The target is a surface antigen domain-containing protein from Alphaproteobacteria, possibly a single domain of it.

Target sequence: MSDEPALGSSDEAIASRNLQQALEKSLSGESLRWQNPSNGTSGTVTPVSTWKTANGTYCRSYRERITLGSGESVRRNGVACRSPEAVWRAT

Starting nanobody, numbered sequentially along the chain: EVQLVESGGGVVQPGGSLRLSCAASGFTFSSYHMSWVRQAPGKGPEWVSWINKDGSSTFYADSVKGRFTISRDNSKNTLYLQMNSLRPEDTALYYCARDAISVDDDDENYSSQGTLVTVSS

Predicted complex (target, then binder):
């Protein structure tokens, strides 16, 4: 199997649920932590900026800091906008 | 009513500089964090930069870090973005946004029209 430092599918699932919660409920600057106990990977997500588009849609920027079970660090940044179904979709 | 009016956009060659301004009215400007956001044709919005209400803390997207500088003058109710070393991929409609510290259903309606920046030879 690959030696790549990329997140596995279980990590991505946990991180995705954590991101939805952070974007919906956390204040800008507040980190929301997650952990995958099966492999020791952990991370945080921090909303940075929150704004409304002309259509009234909320968008937020965020940063993720992830420590893989190996100890390797991964940083990811992004923007997501809130759908009418209250699902945050990456842009 | 909250009003945000951007200016300073234009056409510039790669490597050039522009300074954007955002004039704010209808709210207490010094009480709010502010952001610059951009949207390239056919793309979703991309956050560019953020500054806290007194100007003491800033953040930048990795794609602009070291080239763009956000600032504000609370005595003039104005937000700025100094853009240096411009690249074709910086081409977009730039707009400022009043930052909310969380999702909030009591926000006033507001709009900004943005200012177009085109970087091309």
């Amino acid at each position: 199997m690959s030696d790549e430092p990329a997140l596995g599918s279980s990590d991505e699932a946990i991180a995705s649920r954590n991101l939805q919660q952070a974007l919906e409920k956390s204040l800008s600057g507040e980190s929301l932590r997650w952990q995958n106990p099966s492999n020791g990977t952990s991370g945080t997500v921090t909303p940075v900026s929150t704004w409304k588009t002309a259509n009234g849609t909320y968008c937020r920027s965020y940063r993720e800091r992830i420590t893989l079970g190996s100890g390797e660090s991964v940083r990811r940044n992004g923007v997501a906008c809130r759908s009418p179904e209250a699902v945050w979709r990456a842009t | 009513e909250v009003q945000l009016v951007e200016s300073g956009g234009g056409v510039v060659q790669p490597g050039g500089s522009l300074r954007l301004s955002c004039a704010a009215s209808g709210f207490t400007f010094s009480s709010y964090h502010m952001s610059w956001v951009r949207q390239a044709p056919g793309k979703g919005p991309e956050w560019v930069s953020w500054i806290n209400k007194d100007g003491s803390s800033t953040f930048y997207a990795d794609s602009v870090k070291g080239r763009f500088t956000i600032s504000r003058d609370n005595s003039k109710n104005t937000l700025y973005l100094q853009m240096n070393s411009l690249r074709p991929e910086d081409t977009a409609l730039y707009y400022c946004a009043r930052d909310a510290i969380s999702v909030d259903d009591d926000d006033e309606n507001y709009s900004s029209q943005g200012t177009l920046v085109t970087v091309s030879s």

All structures and outcomes here are computed predictions, not experimental measurements.

Trial 1 makes S102T and D107Y in the starting nanobody. S102 grazes target S26, L27, T50 and R60, and D107 grazes K52 and Y58. The pair is predicted to weaken binding, so the start remains the working design. The variant has no reliable pose, and neither mutation can be singled out.

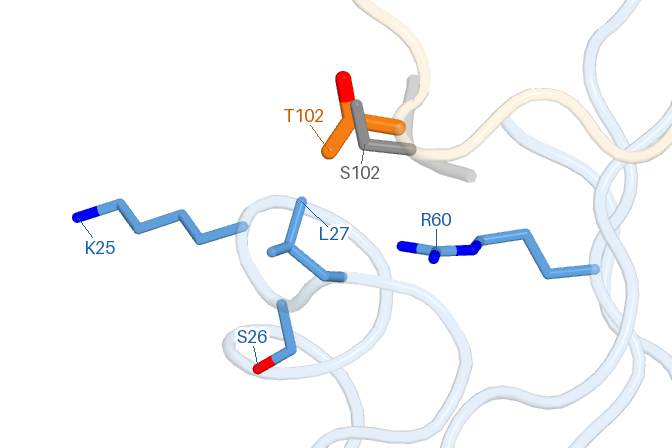
S102T, with the old side chain gray, the new one orange and target K25, S26, L27 and R60 blue. Throughout, dashed lines are the polar contacts of just the one model drawn; the description keeps to bonds found in a majority of the models.

Trial 2 is A100F. A100 rests against target T50 and hydrogen-bonds to it through the backbone. The variant is expected to be a stronger binder and becomes the working design. F100 keeps those contacts and reaches target W51 and Y58, probably filling space that a methyl group leaves empty. Binder Y110 gains target T53, while binder W50 loses its packing against S49.

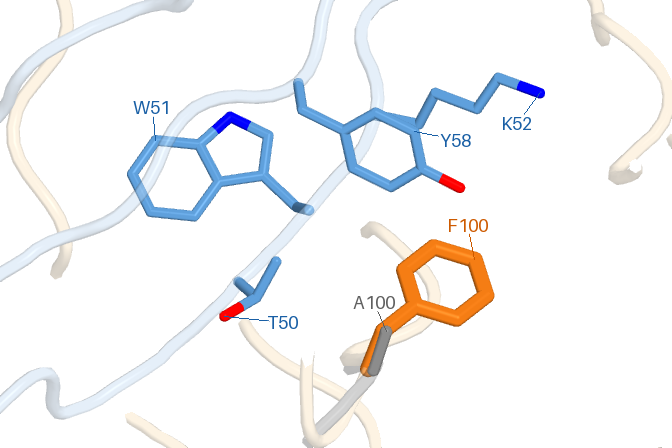
A100F beside target T50, W51, K52 and Y58.

Trial 3 makes D99Q, where aspartate lies against target S49 and hydrogen-bonds to the T50 backbone. This is predicted to weaken binding and is dropped. Glutamine keeps both contacts and adds a hydrogen bond to S49. Binder F100 gains target K52 but loses a bond to T50, and binder Y110 leaves T53, suggesting that the longer side chain shifts the loop.

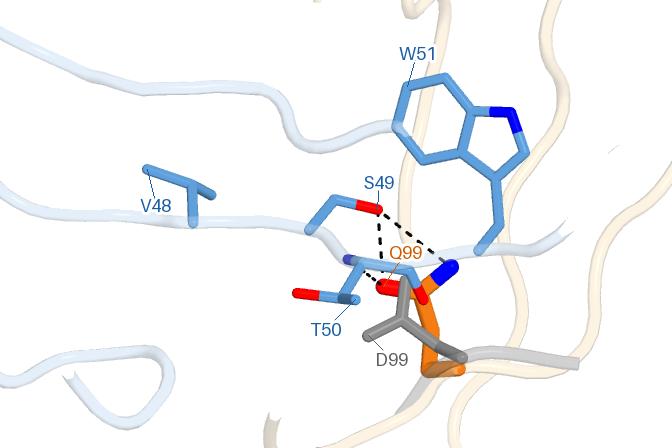
D99Q with target V48, S49, T50 and W51.

Trial 4, D99V, replaces the same partner of target S49 and T50. A much weaker binder is expected. No dependable pose emerges, though valine's inability to form the side-chain hydrogen bond is a plausible cause.

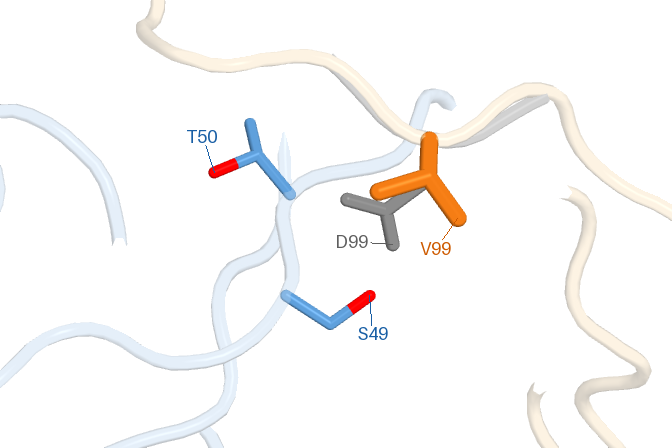
D99V next to target S49 and T50.

Trial 5 introduces N109W at a position with no consistent target contact. It is predicted to weaken binding greatly. The variant cannot be placed with confidence, so contacts offer no explanation.

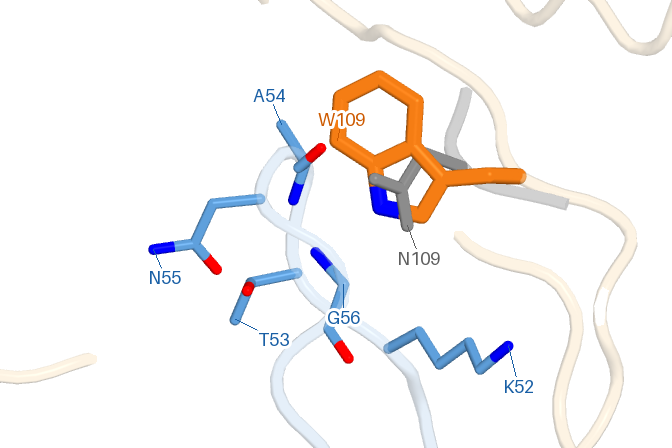
N109W near target K52, T53, A54, N55 and G56.

Trial 6 is D107I, at an aspartate that just brushes target K52. The result is expected to be a far weaker binder. Its pose is uncertain, but the loop may need an acidic or polar group near that lysine.

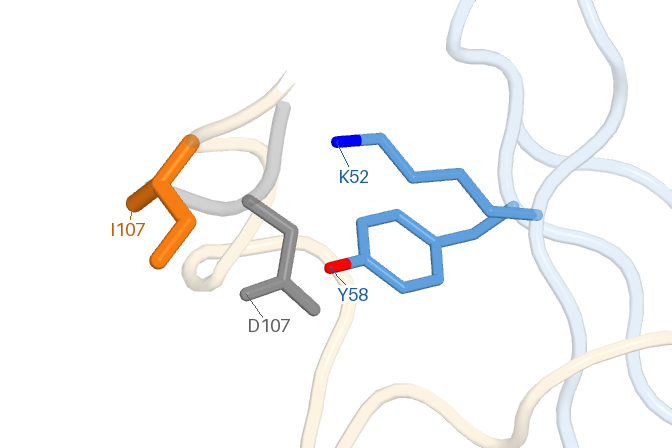
D107I laid onto the earlier design's pose, with target K52 and Y58.

Trial 7 makes I101L. The isoleucine side chain contacts target L27, and its backbone hydrogen-bonds to S28 and R60. The mutation is predicted to strengthen binding and joins A100F in the working design. Leucine keeps the bonds but gives up the L27 packing, while the binder's F100 backbone gains a bond to target S28. Moving the side-chain branch away from the backbone may let the loop settle better.

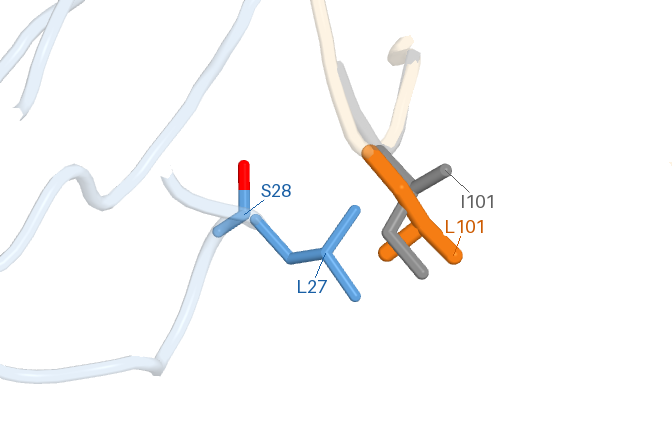
I101L beside target L27 and S28.

Trial 8 combines S35N and E108Y, at residues that lightly touch target S49 and K52, respectively. Together they are predicted to weaken binding, and neither is kept. N35 hydrogen-bonds to S49, and Y108 lies against K52 and bonds to it through the backbone. Binder P45 gains target C81, but binder W47 loses its packing against S49. That loss may outweigh the gains, though the mutations' separate effects are unknown.

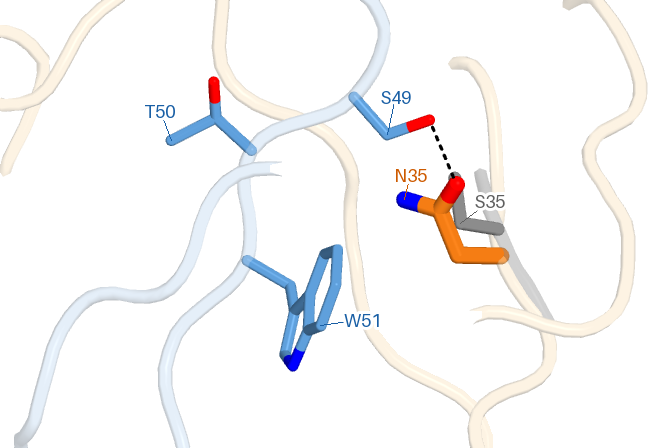
S35N with target S49, T50 and W51.

Trial 9, L101G, removes the side chain of a residue whose backbone bonds to target S28 and R60. This variant is expected to be a much weaker binder. One bond to S28 disappears, as does packing by binder P45, W47 and D99, despite some new contacts elsewhere. Glycine may leave the loop too flexible.

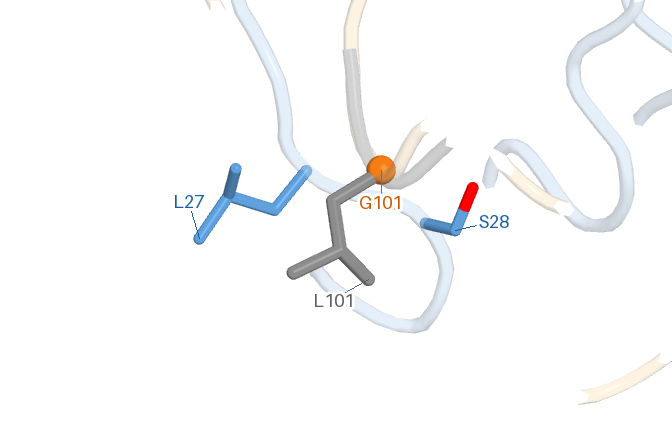
L101G next to target L27 and S28.

Trial 10 makes D99L at the aspartate engaging target S49 and the T50 backbone. It is predicted to weaken binding sharply. Leucine still meets S49 but cannot bond to T50, a likely cause of the decline. The surroundings also shift: binder W47 loses packing against target S49 and W51, and binder Y95 bonds to W51.

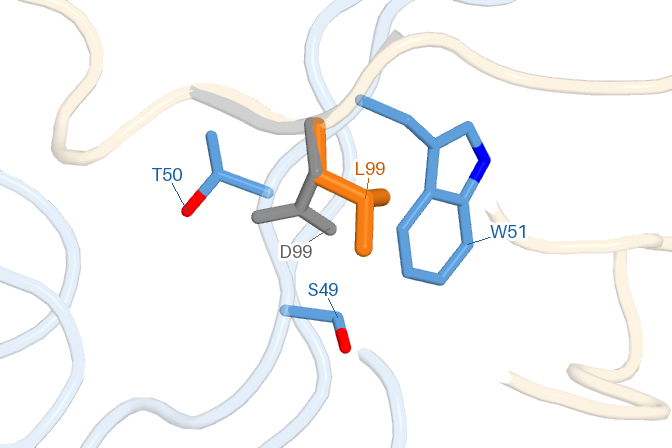
D99L beside target S49, T50 and W51.

Trial 11 is F100L. In the working design, F100 sits against target T50, and its backbone bonds to S28 and T50. A weaker binder is expected. Leucine contacts T50 and Y58 but loses one bond to T50, and binder Y110 leaves target T53 and A54. A new salt bridge from binder D106 to target K52 apparently does not compensate. The larger ring may support the loop better.

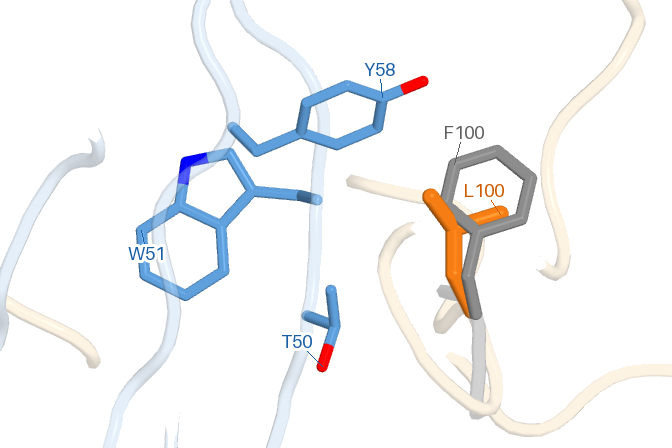
F100L with target T50, W51 and Y58.

Trial 12 makes S57N, where serine has no lasting contact with the target. Predicted binding is essentially unchanged, and the working design keeps serine. Asparagine also makes no regular contact, which probably explains the indifference.

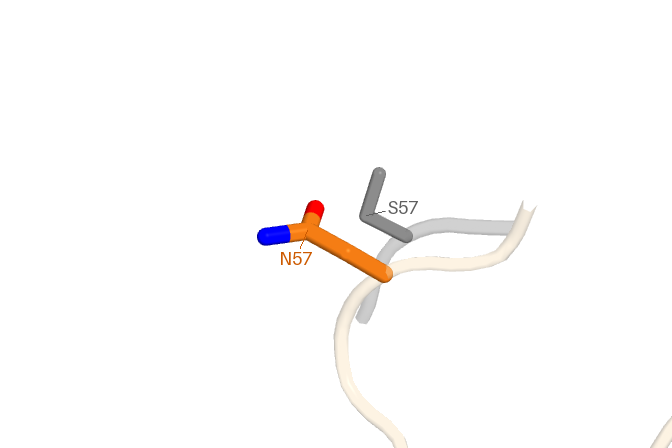
S57N, with no target residue near enough to draw.

Trial 13 pairs D99Y with L101H. D99 engages target S49 and T50, and the L101 backbone bonds to S28 and R60. The combination is expected to be a far weaker binder. H101 retains the backbone bonds, while Y99 lies against S28 and S49 and trades the T50 bond for bonds to S28 and the V48 backbone. Binder Y110 loses target T53 and A54. Either mutation could be responsible.

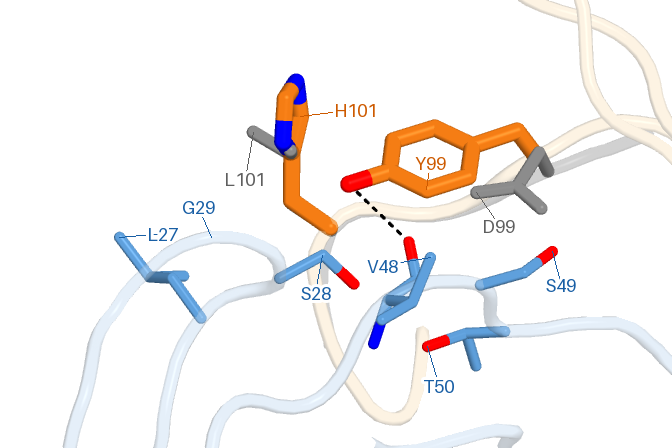
D99Y and L101H among target L27, S28, G29, V48, S49 and T50.

Trial 14 takes L101H alone, at the same backbone link to target S28 and R60. It is predicted to weaken binding severely. The bonds persist, and only the packing of binder Y110 against target A54 is lost. Contacts explain little here, although a polar ring may suit the neighbourhood of target L27 poorly.

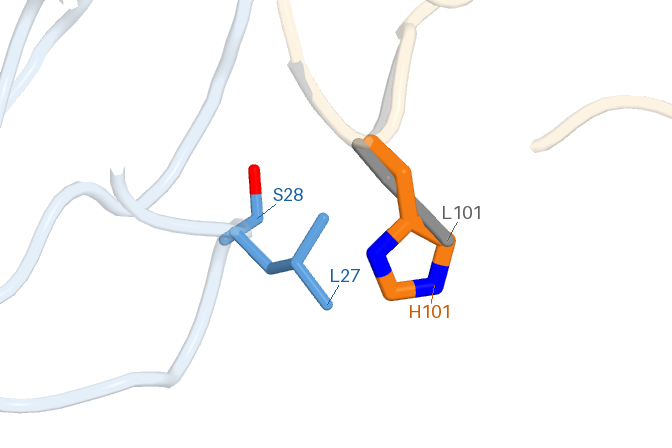
L101H beside target L27 and S28.

Trial 15, F100N, replaces the ring lying against target T50. A much weaker binder is expected. No trustworthy pose is available, but a small polar amide probably cannot supply the ring's hydrophobic bulk.

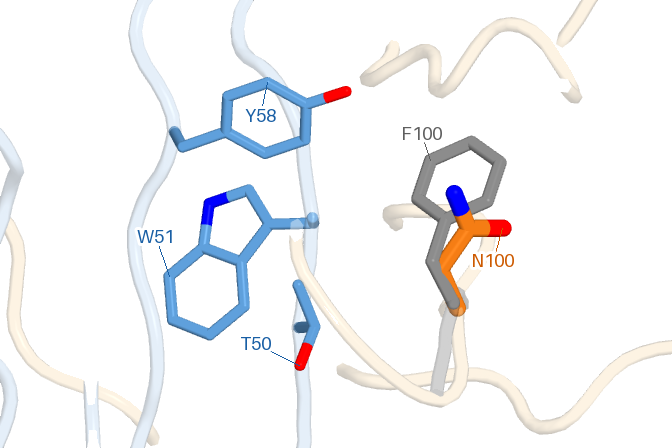
F100N near target T50, W51 and Y58.

Trial 16 combines F100T and V103I. F100 contacts target S28 and T50, and V103 nestles against Y58 and W88. The pair is predicted to weaken binding greatly. I103 adds target R82, but T100 loses the T50 packing and the S28 bond, and binder Y110 leaves T53 and A54. The other replacements of F100 make threonine the likelier cause, though it is not tested alone.

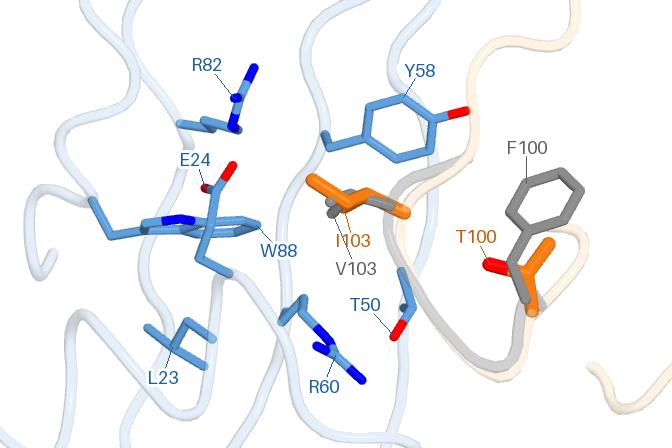
F100T and V103I with target L23, E24, T50, Y58, R60, R82 and W88.

Trial 17 takes D99Y alone, again replacing the contact with target S49 and T50. The variant is expected to be a far weaker binder. Tyrosine touches S49 without bonding to T50. Binder Y95 gains a bond to target W51, while binder W47 loses S61 and Y110 loses T53. Added bulk and the missing T50 bond may both contribute.

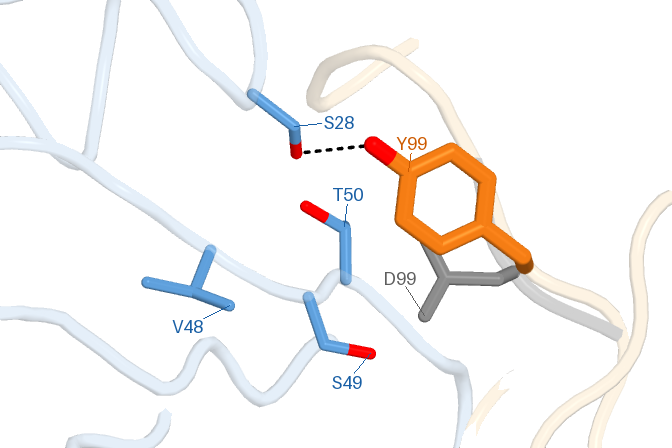
D99Y beside target S28, V48, S49 and T50.

Trial 18 makes W50L and V103I. Binder W50 only skims target S49, while V103 rests against Y58 and W88. The pair is predicted to strengthen binding and enters the working design. L50 grazes target V48, and I103 reaches R82 as well as Y58 and W88. Binder D104 and the D106 backbone gain hydrogen bonds to target Y58 and K52, respectively, while binder F100 loses its bond to S28. Isoleucine's extra carbon may fill its site better, but neither mutation can take sole credit.

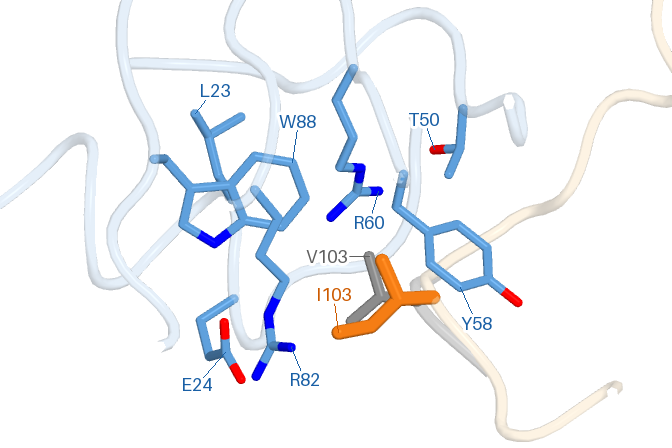
V103I among target L23, E24, T50, Y58, R60, R82 and W88.

The best design overall carries W50L, A100F, I101L and V103I. It is expected to be a much stronger binder than the start, with moderate confidence in its modelled interface.

Final sequence: EVQLVESGGGVVQPGGSLRLSCAASGFTFSSYHMSWVRQAPGKGPEWVSLINKDGSSTFYADSVKGRFTISRDNSKNTLYLQMNSLRPEDTALYYCARDFLSIDDDDENYSSQGTLVTVSS

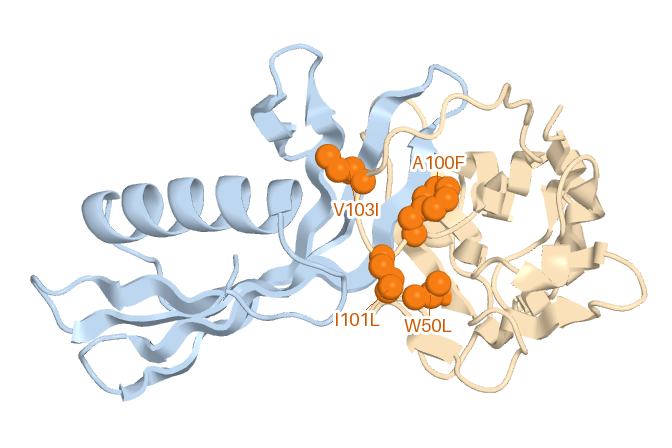
The final complex, with the target pale blue, the binder pale orange and the mutated side chains as orange spheres.

The predictions favor a binder whose loop backbone hydrogen-bonds to target S28, T50 and R60. That loop does best with a short acidic D99 bonding to the T50 backbone, an aromatic F100 against T50 and Y58, and an aliphatic L101. A branched hydrophobic residue at 103 meets target Y58 and W88, with isoleucine favored in combination with L50. Around the loop, binder V37, W47 and A97 cover target W51, and binder Y110 lies against T53 and A54, contacts that several poorer variants lose.

The predictions disfavor longer or hydrophobic replacements for D99, smaller or polar residues at 100, glycine or histidine at 101, isoleucine at 107 and tryptophan at 109. They also show that a new hydrogen bond need not help when existing packing is lost along with it.